Researcher: A tryptophan on a target helix marks this site, with an aspartate right beside it. The target is a bacterial sulfurtransferase: MSDILKRIHSPASVRNDPNGNLFGAIPWSEHEAIERAAEIGITMNDNQWDIVLFVRDYYRGRGDEASAREVMKALGEEFAGDGGRKWLYQCFPGGPVNQASFIAGIPIPSGASDPSFGSRL

The starting design is an 80-residue minibinder: SEEEREAAERLSQRMAALMTPEMYEIIDRRAGRPLTDDDRLYVRFDIRRFFLKVFQAAAATGQLEAAAEEADRLAEELRQ

Structure prediction before any mutation:
């Protein structure tokens, strides 16, 4: 109970926004994310929002230093309880890192577009 | 299981529905700065994610009904 009240009163997003809008180059909003998702055929349900906002928060803390494999590892760990990698690909069939980063307004991390045909992060 | 995940998601959505304008005013005062629309989106899903993890853990230990009752009690406390 106290952890829930603490979460409501001091949400991580409000405390941990040290850089403000990511990269500053493109204003990002809920509307912009939905339009980007539509461009690649993704419907933004709560599961997609969870993943996209996690990716944005991940990059707020690191800038653009993370590789696609680092982001995919972080996603797998964060969303293990939801079904892990299999579930992530159900949410983003074209690659969770690739598609979530595009929707999040973040430069696609190096390695997200693996030249190997059978693997897109 | 999928049934457990779906039940936890429904309960998480009930808790997220507490994000009324009144609740955002409380969070705004605690934040020490006005919340932007981007901040409000993050707050909604940060809280949803927290409750979803709590209920997923309760489902894994067979305590989902107890967790749901706790969430309902908390929701009533937060309604003023």
């Amino acid at each position: 109970m106290s952890d829930i009240l603490k979460r409501i009163h001091s949400p991580a997003s409000v405390r941990n926004d040290p850089n403000g809008n990511l990269f500053g180059a493109i204003p990002w909003s809920e509307h912009e994310a939905i339009e980007r998702a539509a461009e690649i055929g993704i419907t933004m349900n709560d599961n997609q929002w969870d993943i996209v906002l996690f990716v944005r928060d991940y990059y707020r803390g690191r800038g653009d230093e993370a590789s696609a494999r680092e982001v995919m590892k972080a996603l797998g760990e964060e969303f293990a309880g939801d079904g892990g990698r299999k579930w992530l690909y159900q949410c983003f069939p074209g690659g969770p890192v690739n598609q979530a980063s595009f929707i999040a307004g973040i430069p696609i991390p190096s390695g997200a577009s693996d030249p190997s045909f059978g693997s897109r992060l | 299981s999928e049934e457990e995940r779906e039940a936890a998601e429904r309960l998480s959505q009930r808790m997220a529905a507490l994000m009324t304008p009144e609740m955002y005013e409380i969070i705004d005062r605690r934040a020490g700065r006005p919340l932007t629309d981007d901040d409000r989106l993050y707050v909604r899903f940060d809280i949803r994610r927290f409750f979803l993890k709590v209920f997923q853990a309760a489902a894994a230990t067979g305590q989902l009904e107890a967790a749901a009752e706790e969430a309902d009690r908390l929701a009533e406390e937060l309604r003023q």

How do they meet?

Modeller: The binder's second helix lays Leu41 and Phe45 against that tryptophan, target Trp49, while binder Arg48 and Arg49 pair with nearby acidic side chains. Other binder residues cover the target's N-terminal helix. These structures, and every effect on binding we discuss, come from computation rather than experiment.

Researcher: What happens with tyrosine in place of Leu41, phenylalanine in place of Tyr42 and proline in place of Phe45, all in the binder's second helix?

Modeller: Predicted affinity decreases sharply. No reliable pose emerges, so I can only reason from the old contacts. Phenylalanine cannot make Tyr42's hydrogen bond to target Arg56, and proline probably distorts the helix where it meets target Trp49 and Leu53.

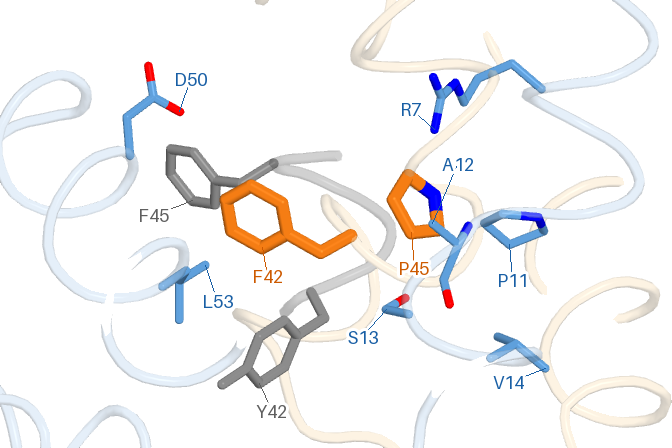
Phe42 and Pro45 overlaid on the earlier pose near target Ser13, Asp50 and Leu53, with old side chains gray, new ones orange and target residues blue. These views use one predicted model apiece and draw its polar contacts as dashes; some don't hold up in repeat predictions, and the text doesn't count them.

Researcher: And glycine in place of Ala31, aspartate in place of Tyr42 and valine in place of Lys53?

Modeller: That candidate ranks far worse, and its placement is uncertain. Aspartate lacks the ring that rests against target Ser13, Leu53 and Arg60, and valine cannot keep Lys53's salt bridge to target Glu78. Either loss could matter.

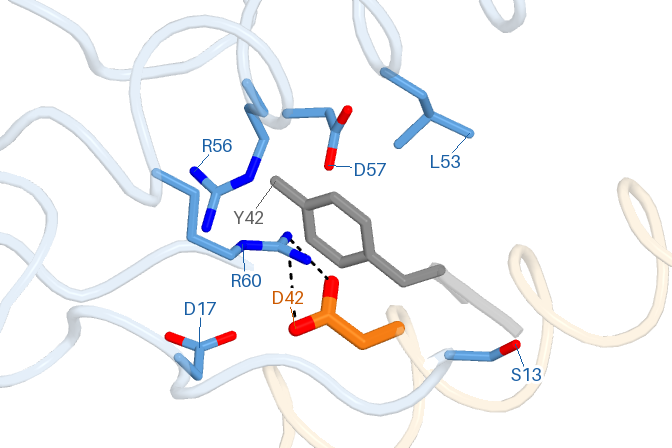
Aspartate in place of Tyr42, among target Ser13, Leu53, Arg56 and Arg60.

Researcher: What about arginine in place of Leu35, in the loop, with tryptophan in place of Phe50?

Modeller: Computed binding goes down steeply, leaving no dependable structure. In the starting design, Leu35 touches target Val14 and Phe50 lies against target Ile4 and Arg7. Added charge or bulk may spoil those fits.

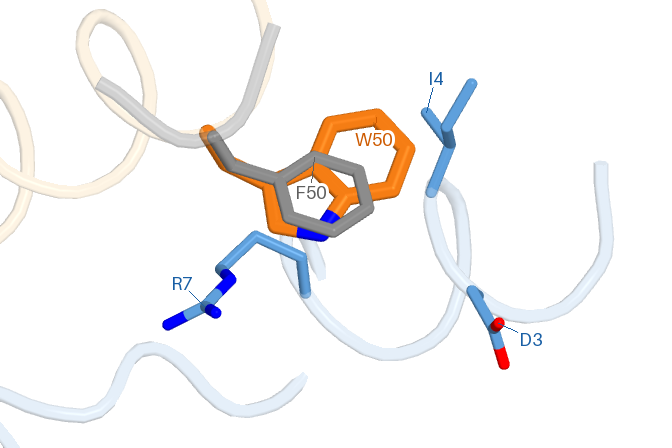
Tryptophan in place of Phe50, overlaid on the earlier pose beside target Ile4 and Arg7.

Researcher: Suppose we have glycine in place of Ala31, alanine in place of Arg33 and glutamate in place of Lys53.

Modeller: It underperforms badly in silico, with its pose unresolved. Ala31 and Arg33 only graze the target around Val14. Glutamate might repel target Glu78, Lys53's former partner, and glycine might loosen the end of the first helix.

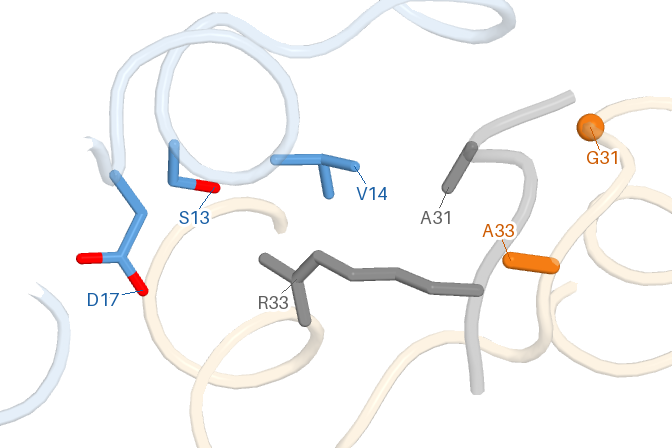
Gly31 and Ala33 overlaid on the earlier pose near target Val14 and Asp17.

Researcher: How about asparagine in place of Ile26, tryptophan in place of Phe50 and aspartate in place of Phe51?

Modeller: Predicted affinity is lower, and the new contacts are unclear. Ile26, in the first helix, leans on target His9, and Phe51, in the second, on target Ile4. Polar replacements plausibly cover that surface less well.

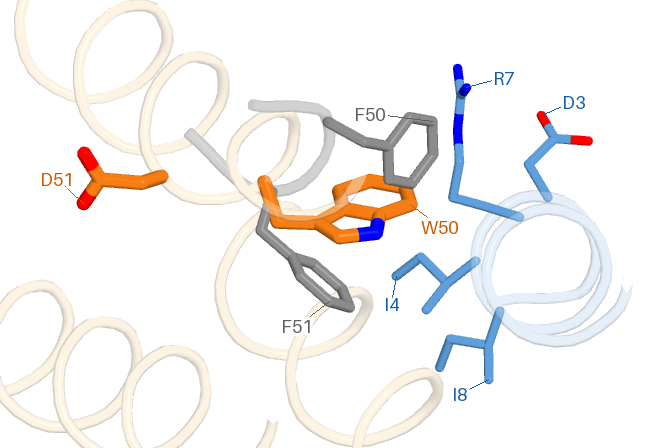
Trp50 and Asp51 overlaid on the earlier pose near target Ile4, Arg7 and Ile8.

Researcher: And arginine in place of both Tyr42 and Lys53?

Modeller: This ranks worse, without a trustworthy pose. Position 53 keeps its charge, so I suspect the loss of Tyr42's ring, though the mutations aren't separated. The starting sequence remains the working design.

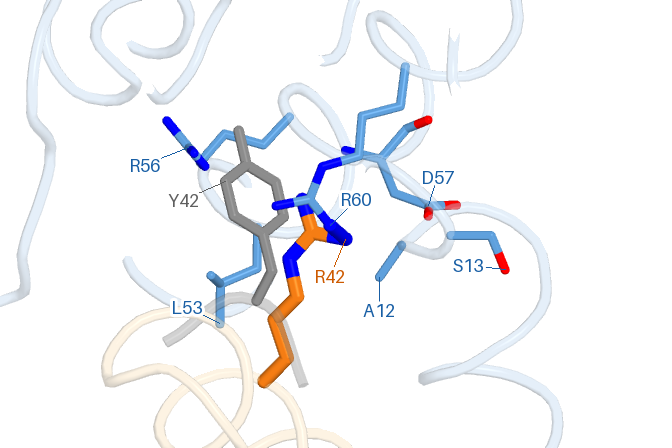
Arginine in place of Tyr42, near target Leu53, Arg56, Asp57 and Arg60.

Researcher: What comes of leucine in place of Met19, aspartate in place of Arg30 and alanine in place of Ile47?

Modeller: Predicted affinity increases, and all three mutations enter the working design. In the first helix, Arg30's hydrogen bond to target His9 gives way to Asp30 resting against target Leu5. Ala47 gives up the contact with target Ile8, and position 19 has no lasting contact before or after.

The binder shifts: Ile27 moves from target Pro11 to Ile4 and Leu5, and Ala31's backbone hydrogen bonds to target His9. Smaller side chains may allow this reseating, but no single mutation can take the credit.

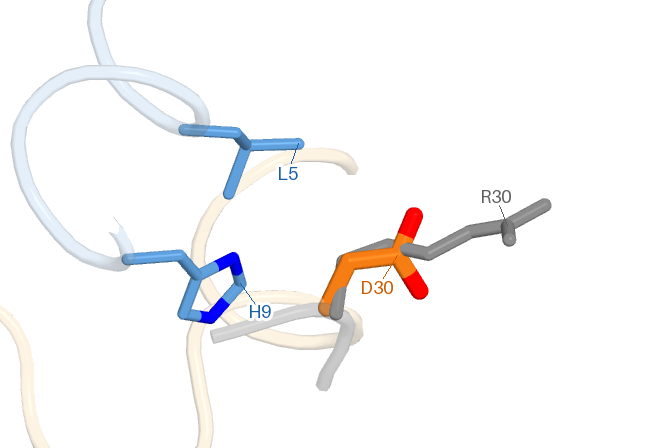
Aspartate in place of Arg30, beside target Leu5 and His9.

Researcher: From there, what about serine in place of Thr36, glutamine in place of Phe45 and glutamate in place of Asp72?

Modeller: Computed binding goes down a long way. Gln45 still reaches target Trp49 and Leu53 and adds a hydrogen bond to target Asp50, but an amide is probably a poor substitute for a ring there. In the loop, Ser36 loses the threonine's hold on target Gly20, and the shifted binder loses its bond to target His9. Position 72, in the third helix, stays off the interface.

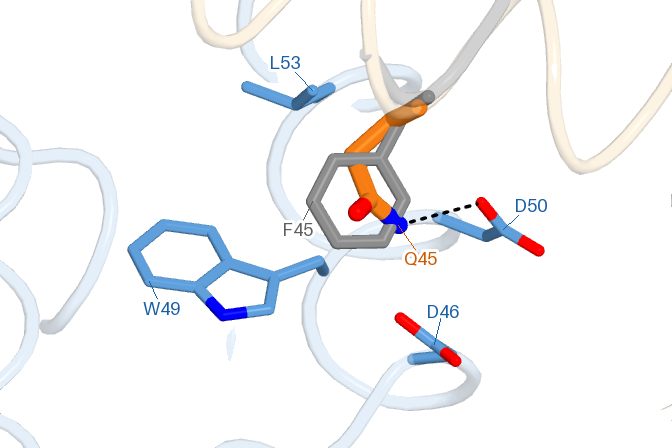
Glutamine in place of Phe45 near target Trp49, Asp50 and Leu53, with the old binder overlaid on the new pose.

Researcher: Consider aspartate in place of Ala31, valine in place of Arg48 and methionine in place of Phe50.

Modeller: The candidate ranks far worse and cannot be placed with confidence. Valine removes the charge behind Arg48's salt bridge to target Asp50, a likely cost. Aspartate could also disturb the helix end that bonds to target His9.

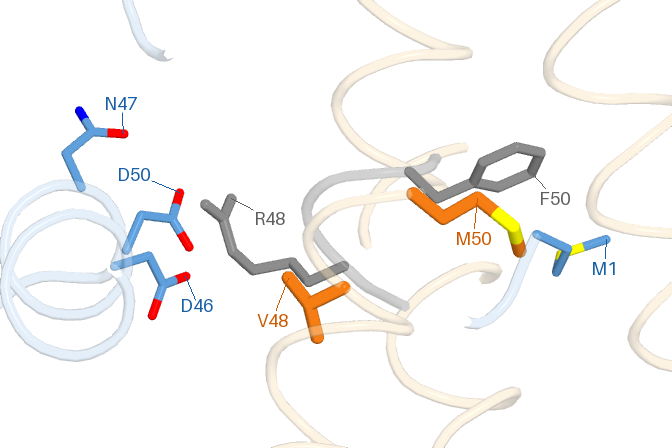
Val48 and Met50 overlaid on the earlier pose near target Met1, Asp46 and Asp50.

Researcher: What does tyrosine in place of both Phe45 and the binder's Asp46 do?

Modeller: Predicted affinity is much lower. Tyr46 reaches target Ile4 and Ile8, where the aspartate has no stable partner. But Tyr45 keeps only target Leu53, losing target Asp46 and Trp49, and the binder shifts, giving up contacts at target Leu5 and His9. The extra hydroxyl at 45 may fit poorly.

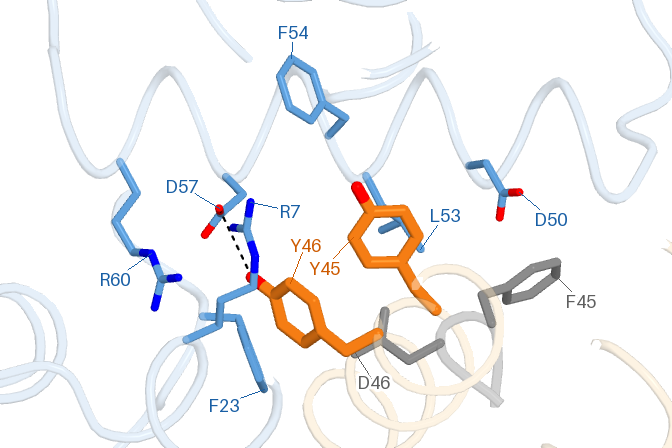
Tyr45 and Tyr46 near target Arg7, Asp50, Leu53 and Phe54.

Researcher: And histidine in place of Gln13, tryptophan in place of Asp38 and alanine in place of Asp39?

Modeller: It heavily underperforms in silico, with no settled pose. In the working design, Asp38, early in the second helix, pairs with target Arg56 and Arg60, and Gln13 hydrogen bonds to target Asp46. Trading that charge pairing for a bulky neutral ring is a plausible cause.

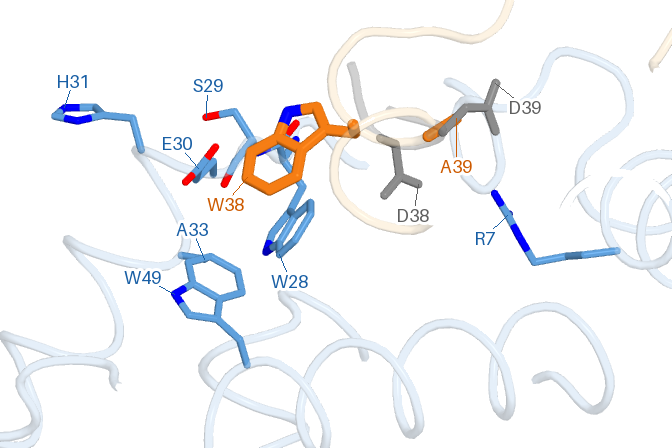
Trp38 and Ala39 overlaid on the earlier pose near target Arg7, Trp28 and Glu30.

Researcher: How does isoleucine in place of Val43 fare alongside tyrosine in place of Phe45?

Modeller: Predicted affinity decreases greatly. Ile43 only brushes target Ile4, which valine sits against, while Tyr45 keeps the phenylalanine's partners. The binder shifts, and its Asp30 and Arg33 lose contacts. These changes only partly explain so large a drop.

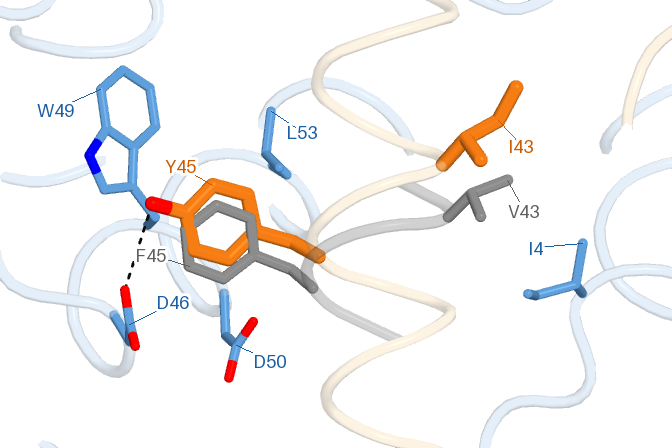
Ile43 and Tyr45 with target Ile4, Trp49 and Leu53.

Researcher: In the first helix, what about arginine in place of Ala7, glycine in place of Ala17 and leucine in place of Ala31?

Modeller: Computed binding goes down. Leu31 lies against target Ile8 and His9, but the backbone hydrogen bond to His9 disappears. Positions 7 and 17 hold no lasting contacts, though glycine may weaken the helix. Gains elsewhere, including binder Lys53 pairing with target Glu78, apparently don't compensate.

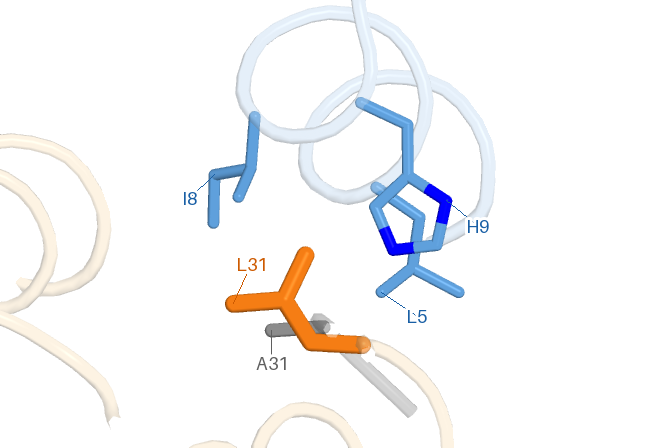
Leucine in place of Ala31, beside target Leu5, Ile8 and His9.

Researcher: And alanine in place of Asp38, with leucine in place of both Tyr42 and Phe45?

Modeller: That ranks far worse, and its geometry is uncertain. Alanine cannot pair with the target's arginines. Leucine is hydrophobic, but lacks the flat rings that meet target Leu53 and cannot reproduce Tyr42's hydrogen bonds to the target backbone. All three could contribute.

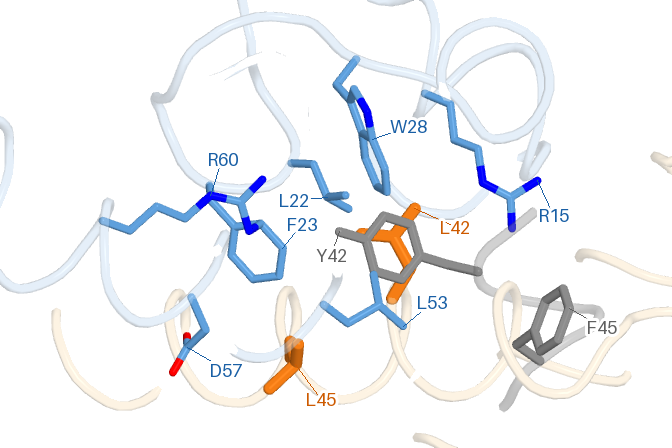
Leu42 and Leu45 near target Trp28, Leu53 and Asp57.

Researcher: What happens with arginine in place of Glu9 and tyrosine in place of the binder's Asp46?

Modeller: This candidate strongly outperforms the working design in silico and replaces it. Neither old residue has a stable target contact. Now Arg9, in the first helix, rests on target Trp87 and hydrogen bonds to the backbone of target Asp82, while Tyr46 covers target Ile4 and Arg7. As the binder shifts, Phe45 gains target Asp50 and Phe54, and Gln13 moves its hydrogen bond from target Asp46 to Asn47.

Arginine plausibly suits an aromatic, acidic patch better than glutamate does. Tyr46 also appears in a losing candidate, beside Tyr45, so its own contribution is uncertain.

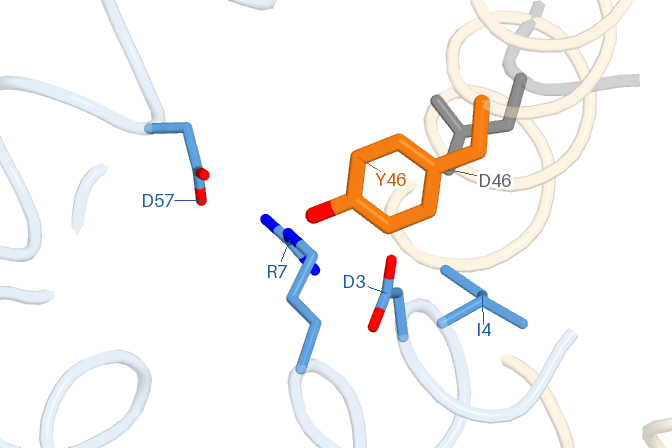
Tyrosine in place of binder Asp46, near target Ile4 and Arg7.

Researcher: And arginine in place of Ile26, with tyrosine in place of both Phe45 and Phe50?

Modeller: Predicted affinity is lower, so these are not kept. Arg26 gains a contact with target Leu5, and Tyr50 with target Ile4 and Arg7, where the old residues have none that persist. Tyr45 keeps the same neighbours. Binder Arg44 loses its salt bridge to target Glu30, which may outweigh the added packing.

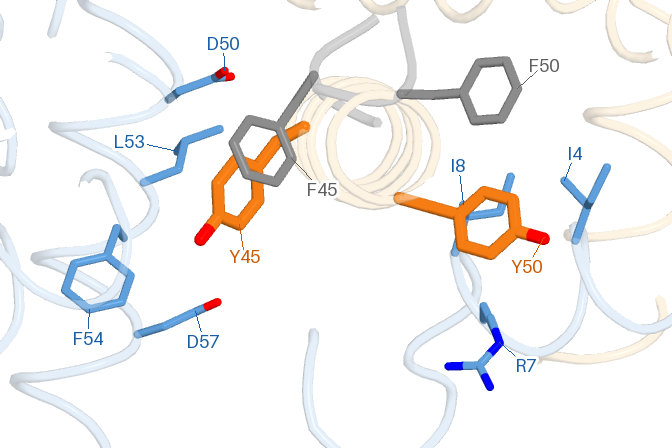
Tyr45 and Tyr50 with target Ile4, Arg7, Leu53 and Phe54.

Researcher: Which design comes out best overall?

Modeller: The one carrying Arg9, Leu19, Asp30, Tyr46 and Ala47. It ranks far better than the start, and its interface is confidently predicted. Its sequence is: SEEEREAARRLSQRMAALLTPEMYEIIDRDAGRPLTDDDRLYVRFYARRFFLKVFQAAAATGQLEAAAEEADRLAEELRQ

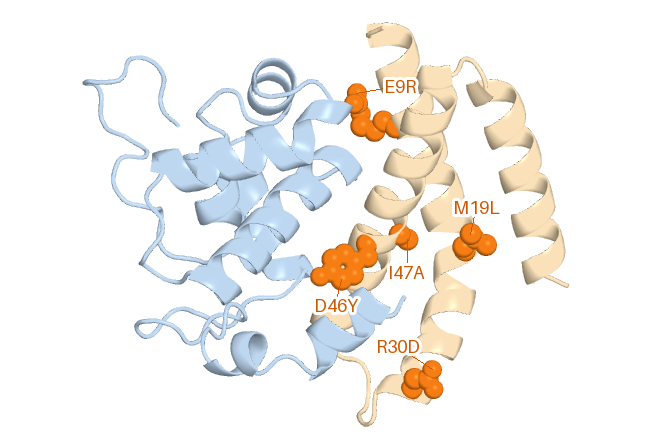
The final complex, with the target pale blue, the binder pale orange and side chains that differ from the start as orange spheres.

Researcher: So what does this target want from a binder?

Modeller: The predictions favor a second helix with a hydrophobic centre: Leu41 against target Trp28 and Trp49, Phe45 against target Leu53 and Phe54, and Tyr42 bonding to the backbone of target Leu53 and Asp57. Complementary charges surround it. Binder Asp38 meets target Arg7 and Arg56, while binder arginines at 44, 48 and 49 meet target Glu30, Asp46, Asp50, Glu78 and Asp82.

They also favor Arg9 reaching target Trp87 together with Tyr46 over target Ile4. Smaller residues at 30 and 47 accompany a pose in which binder Ile27 and Ala31 engage the target's N-terminal helix.

They argue against removing the ring at 42 or the charges at 38 and 48, and against replacing Ala31, Phe45 or Phe50. Even tyrosine at 45 appears only in losing candidates. Because the mutations always come in groups, these preferences are inferences from combinations, and added contacts alone do not ensure higher predicted affinity.